Substitutions in a nanobody against PurS

The target was phosphoribosylformylglycinamidine synthase subunit PurS from Propionibacteriaceae.

Target sequence: MGFFSRSKSNKSADNNKSSQQEQVAPGQVSETDRAKRVVVNVMPKPEILDPQGKAVSASLRRLGYEGLSVRQGKRFEIEVEGEITDERLEQIRHAAETLLANTVIEKFDVTVEMA

Starting nanobody, numbered sequentially: EVQLQASGGGLVQAGGSLRLSCAASGRTRYLFYTAWFRQAPGKEREFVTAIRLNLGDTSYTDSVKGRFTISRDNAKNTVYLEMNSLKPEDTAVYYCATTPSLLSDGRPEESRYNYWGQGTQVTVSS

Predicted starting complex, target first:
């Protein structure tokens, strides 16, 4: 049942199913220039204790993995309806600053992941 | 897929002025910061100044405040550094760098910048 639904037809079936946006003709935005989503990465500031990363580092030593130090963070993948505009990105940056990160102890960055 | 071209360096007497340019090409749509770094012979590369491309706010290292001005022309994908009242200690290779990351803090370490220009030599003679 599911085998044919993932349809392998490229030009007439396969390719069209996976790539309405892959119909790149001359003079149109290429697939490699298309924004896919917004990503917010959050990490503890370097000077801030990271208890979860320290716990993971200790566990790795107990398991025999030597010479590794771990710091743990969060990644948010944000789907945006419509075009990812500068205004939209500043809104997401503000959300990251106020909701997604505790900026007293964490730093973050906002990037656009390209297709 | 982003290329940066830094230009405008040269030899100038102390107290003189130069204007550097950093032209970006390729996939430039989601670049957020452009910064200038410099490296004197035998020294570590150091931050000079940065500009946020969409909003225009700027930051400067203390030793250049009041003497250097960073600006942008988004239509040309070019960032400029006007250097006035130049001193011999400003002698260095100047590199522009850009990042697709919208940063939460203002301390731009080199590791935050993904694309780098070749550099342009600035020499200030006494």

All structures and changes in binding described here were predicted, not measured.

Once R27W, R29K and Y30L were made in CDR1, the predicted interaction was undermined. Binder R27 and R29 had formed salt bridges with target D33 and D86, respectively, while binder Y30 lay against target A35, I84, L89, V112 and M114 and hydrogen-bonded to the I84 backbone. The variant could not be placed reliably, leaving the cause unresolved.

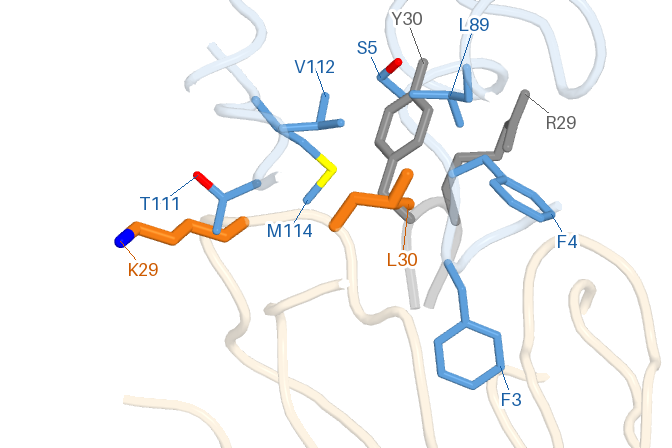
Y30L and R29K with target F3, F4, S5, L89, T111, V112 and M114, with old side chains gray, new ones orange and target residues blue. Dashes in these pictures mark polar contacts in a single prediction; the text follows the consensus of the predictions, so the two can differ.

Versus the best design so far, still the starting nanobody, Y30R with L102F and S104D was predicted to bind far worse. In CDR3, L102 and S104 had made backbone hydrogen bonds to target strand residues V110 and F108, with L102 also resting against target R93 and V110. No dependable pose emerged, but disturbing this strand pairing may have contributed.

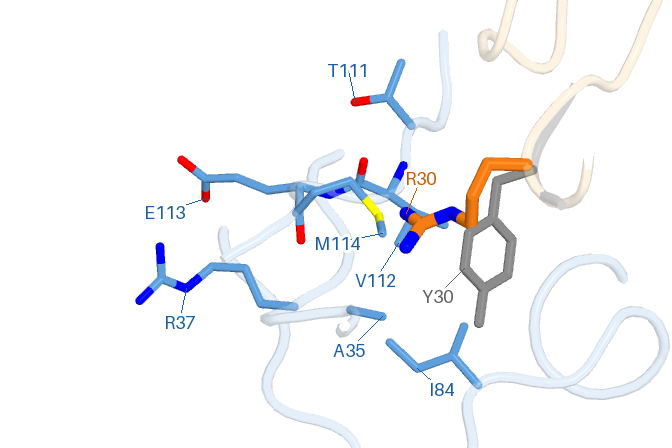
Y30R, overlaid on the earlier pose, with target A35, I84, V112 and M114.

The computed outcome for R29L with L102M was a loss. Leucine could not maintain the salt bridge to target D86, and methionine put a more flexible chain where L102 had met target R93 and V110. With the binding geometry uncertain, neither could be singled out.

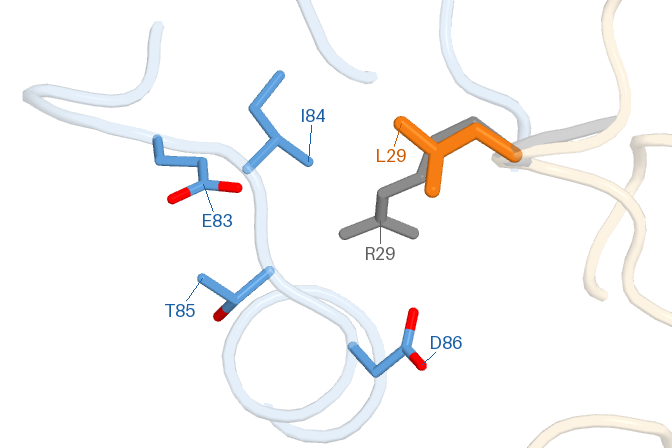
R29L, overlaid on the earlier pose, with target E83, I84, T85 and D86.

Applied alone, R52A in CDR2 disfavored predicted binding. The arginine had formed a salt bridge with target E90, although it also lay near the like charge of target R93. Alanine offered no polar group to this charged surface, a possible explanation, although its placement was uncertain.

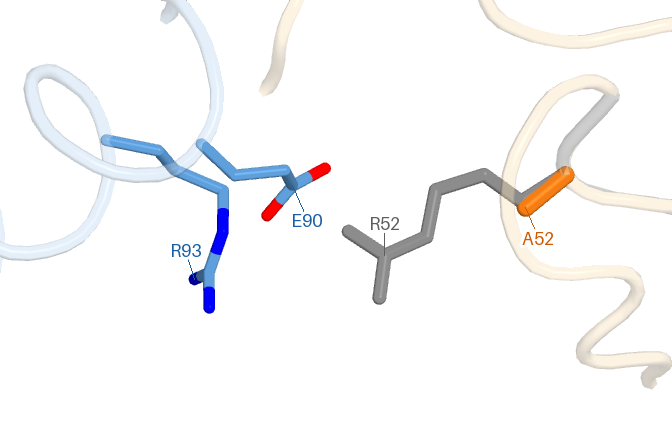
R52A, overlaid on the earlier pose, with target E90 and R93.

Our calculations indicated that L55G with S101P strongly disfavored complex formation. Binder L55 had only grazed target E90, and binder S101 had grazed target D109, V110 and T111, so these contacts explained little. No trustworthy pose was obtained, but glycine loosens a backbone and proline restricts it, and either might have reshaped its loop.

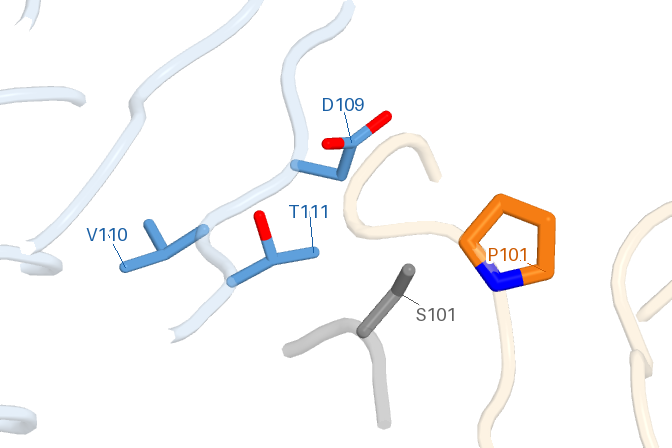
S101P, overlaid on the earlier pose, with target D109, V110 and T111.

After Y30L, N54R and L55G, the binder showed a loss in predicted affinity. The substitutions removed the aromatic ring from the target's hydrophobic patch and replaced the asparagine that had hydrogen-bonded to target E90. The modelled complex was too uncertain to show whether arginine reached that glutamate.

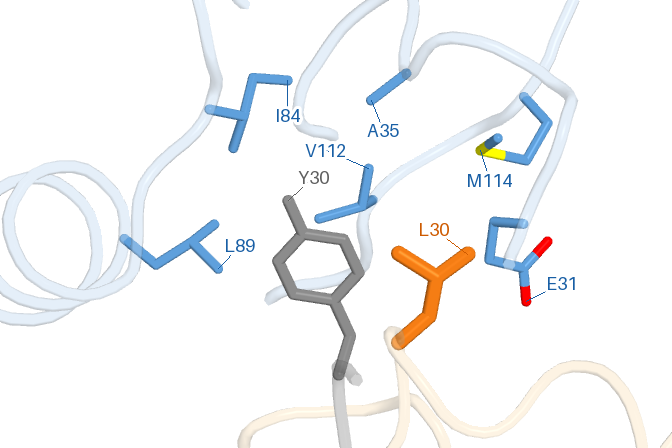
Y30L with target A35, I84, L89, V112 and M114.

Once P100T and D105N were made, the predicted interaction was essentially preserved, and the starting design was retained. Like the proline, binder T100 only brushed target V110 and T111, now also V112, and neither residue at binder position 105 made a lasting contact. The pose shifted, separating binder R112 from the like-charged target K107 without evident benefit.

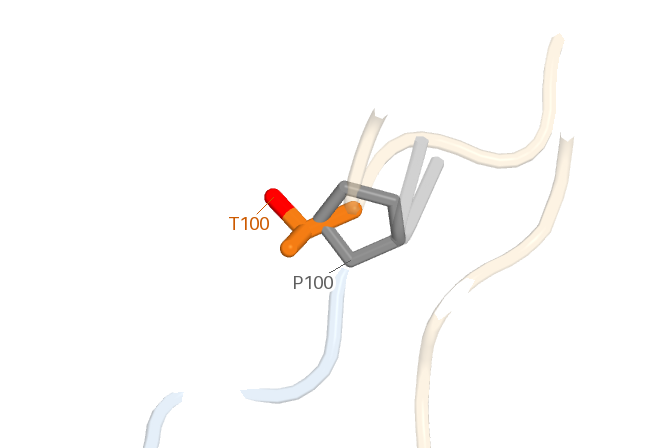
P100T, with no target residue close enough to be drawn.

Versus the best design so far, R52S with S101K was predicted to bind about equally well and was not kept. Binder K101 settled against target D109 and T111, whereas S52 gave up both the bridge to target E90 and the proximity to target R93. In the shifted pose, binder R29 and N54 also lost their bonds to target D86 and E90. Closer strand contact may have offset these losses; the E90 salt bridge was evidently dispensable in this combination.

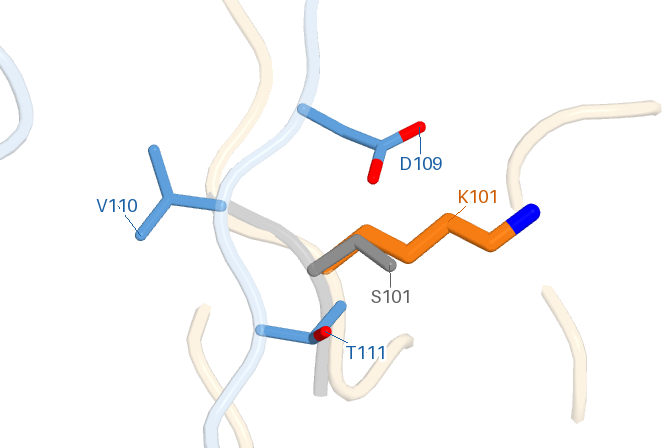
S101K with target D109, V110 and T111.

The computed outcome for Y30R with F32Y was a wash, and neither was retained. Binder R30 kept the hydrogen bond to the target I84 backbone but, of the hydrophobic contacts, only that with V112. Binder Y32 stayed against target L89 and added a hydrogen bond to target D86, which lost its bridge to binder R29. The shifted pose also brought a hydrogen bond from binder S101 to target T111 and a salt bridge from binder D105 to target K45, which may have compensated.

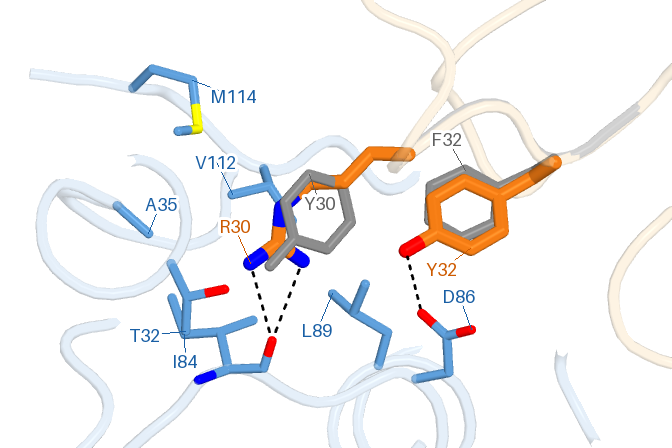
Y30R and F32Y, with the old binder overlaid on the new pose, near target A35, I84, D86, L89 and V112.

Applied to the best design so far, L102H with S104N strongly disfavored predicted binding. Both substitutions fell on residues paired with the target strand at V110 and F108. The variant had no reliable placement, but a polar ring replacing leucine and a larger side chain replacing serine may have fitted that close approach poorly.

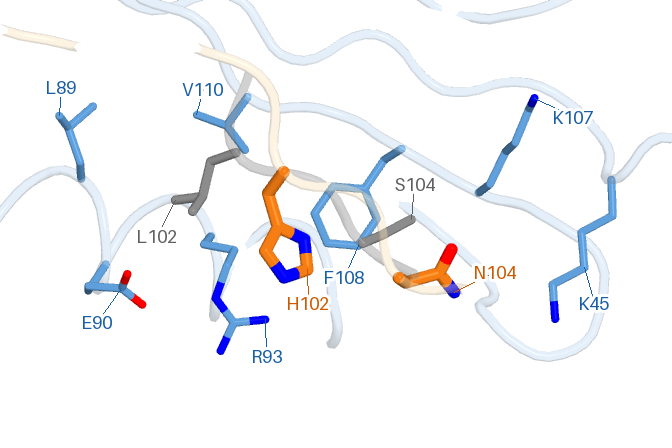
L102H and S104N, overlaid on the earlier pose, with target R93, F108 and V110.

Our calculations indicated that L102N with D105W strongly disfavored complex formation. Binder D105 had made no persistent contact, whereas asparagine at 102 removed the hydrophobic side chain lying against target R93 and V110. That loss was a plausible cause, but the pose was unresolved and the bulky tryptophan could also have interfered.

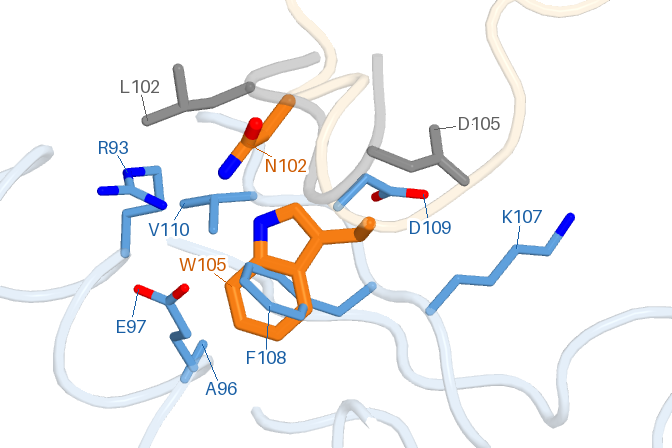
L102N and D105W, overlaid on the earlier pose, with target R93, K107, F108 and V110.

After Y30G alone, the binder showed a large loss in predicted affinity and could not be positioned with confidence. Glycine left no side chain to cover target A35, I84, L89, V112 and M114, and probably loosened CDR1. Given that arginine had been tolerated alongside F32Y, this site appeared to need a substantial side chain, though not strictly an aromatic one.

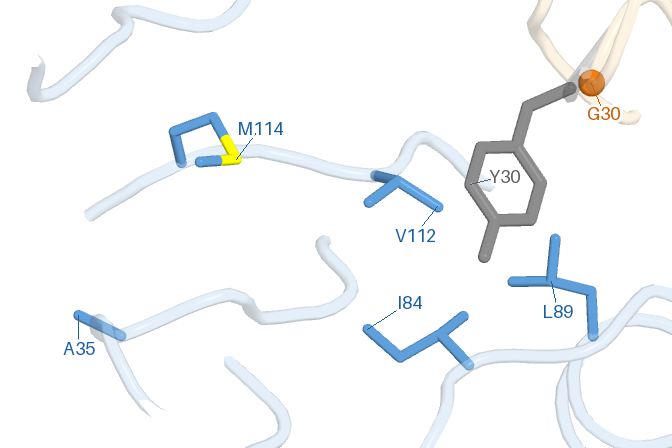
Y30G with target A35, I84, L89, V112 and M114.

Once R52Y and D105F were made, the predicted interaction was roughly preserved, and the starting design again stood. Binder Y52 lay against target E90 and hydrogen-bonded to it in place of the salt bridge, while binder N54 lost its own bond to E90 as the pose moved. Binder F105 found no stable partner. A neutral polar group thus seemed an adequate stand-in for arginine.

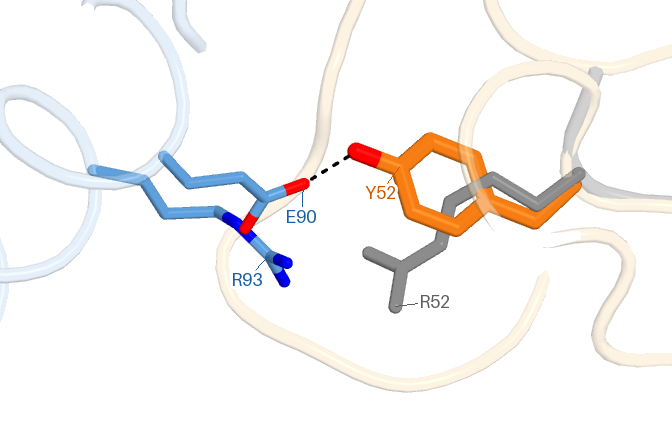
R52Y, with the old binder overlaid on the new pose, near target E90 and R93.

Versus the starting design, S101A was predicted to bind better, and it became the best design so far. Alanine, like serine, made only glancing contact with target D109, V110 and T111. The pose shifted, but the contacts did not explain the gain.

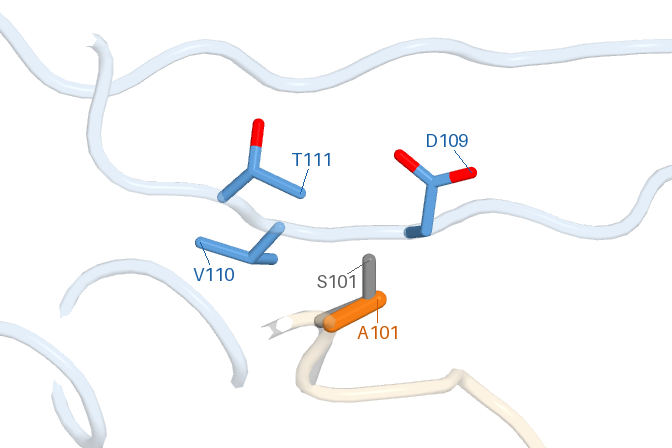
S101A with target D109, V110 and T111.

The computed outcome for Y30F, P100I and A101H, relative to the S101A design, was a gain, and all were carried forward. Binder F30 covered the hydrophobic patch but lacked the hydroxyl for bonding to the target I84 backbone. Binder I100 now rested firmly on target T111, and H101 lay against target D109 and T111, hydrogen-bonding to D109. In the adjusted pose, binder N54 lost its bond to target E90 and binder R112 moved away from target K107. Fuller coverage of the strand was a likely benefit, although no substitution was isolated.

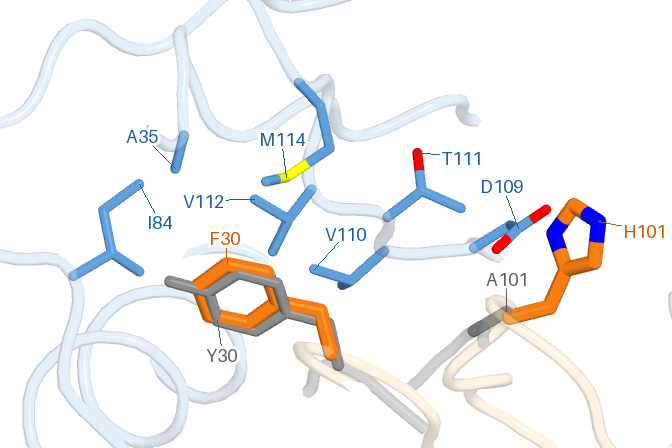
Y30F and A101H with target A35, I84, D109, T111, V112 and M114.

Applied to that design, F30Y with N54L favored predicted binding, and both were kept. The restored tyrosine retained the ring's contacts and regained the hydrogen bond to the target I84 backbone. Binder L54 sat against target D86, which asparagine had only skimmed. The pose shifted again, and either substitution could have supplied the gain.

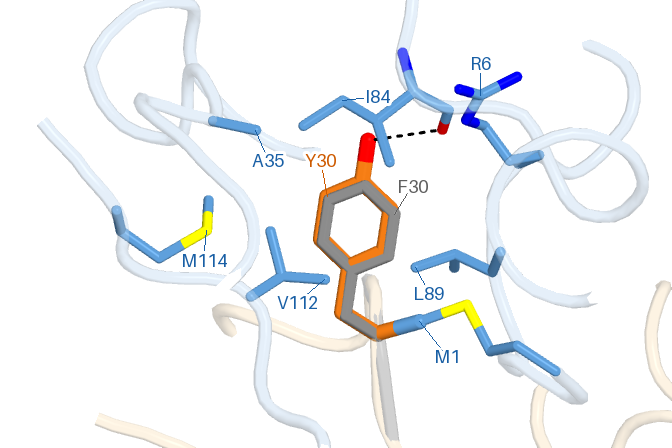
F30Y, with the old binder overlaid on the new pose, near target A35, I84, L89, V112 and M114.

Our calculations indicated that D105E with N114D was about neutral toward complex formation, and the pair was not adopted. Binder D105 had grazed target K107, whereas the longer glutamate formed a salt bridge with target K45; binder position 114 remained without a steady partner. As the pose moved, binder L54 gained contact with target L89 and E90, and S104 with target K107, but binder I100 lost its hold on target T111, perhaps cancelling the benefit.

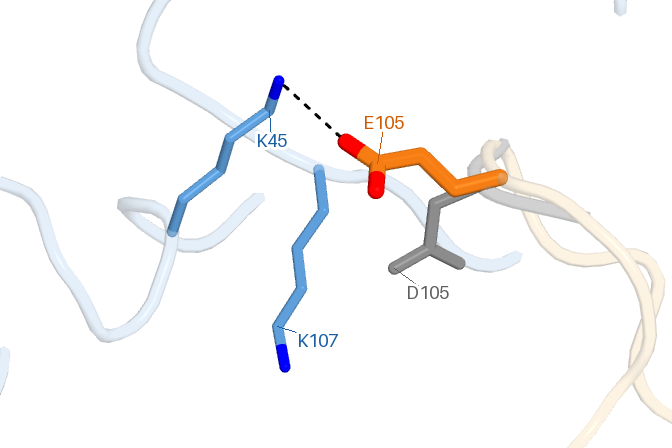
D105E with target K45 and K107.

The best design overall carried N54L, P100I and S101H, with Y30 restored. It was predicted to bind far better than the starting nanobody, with moderate confidence in the modelled interface.

Final sequence: EVQLQASGGGLVQAGGSLRLSCAASGRTRYLFYTAWFRQAPGKEREFVTAIRLLLGDTSYTDSVKGRFTISRDNAKNTVYLEMNSLKPEDTAVYYCATTIHLLSDGRPEESRYNYWGQGTQVTVSS

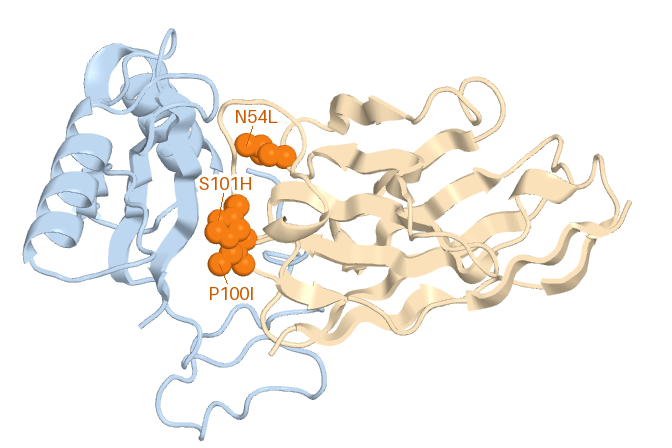
The final complex, with the target pale blue, the binder pale orange and side chains differing from the start as orange spheres.

The predictions favored a binder that engaged two neighboring parts of PurS. The hydrophobic patch of target A35, I84, L89, V112 and M114 suited a large side chain at binder position 30, preferably a tyrosine able to bond to the I84 backbone, supported by binder F32 against target L89. The target strand from F108 to T111 suited backbone pairing with binder L102 and S104, flanked by a branched hydrophobic residue at 100 and a larger side chain able to hydrogen-bond to target D109 at 101. In the final model, binder L103 also touched target D109 and binder R112 formed a salt bridge with it, while binder L54 met target D86 and binder A24 and L53 met target F4.

The predictions argued against glycine at binder position 30 and, in the starting design, alanine at 52. Every variant altering binder L102, S104 or L55, or placing proline at 101, also fared worse, although these were only tested in combinations. Variants that added a salt bridge from binder position 105 to target K45 brought no net predicted gain.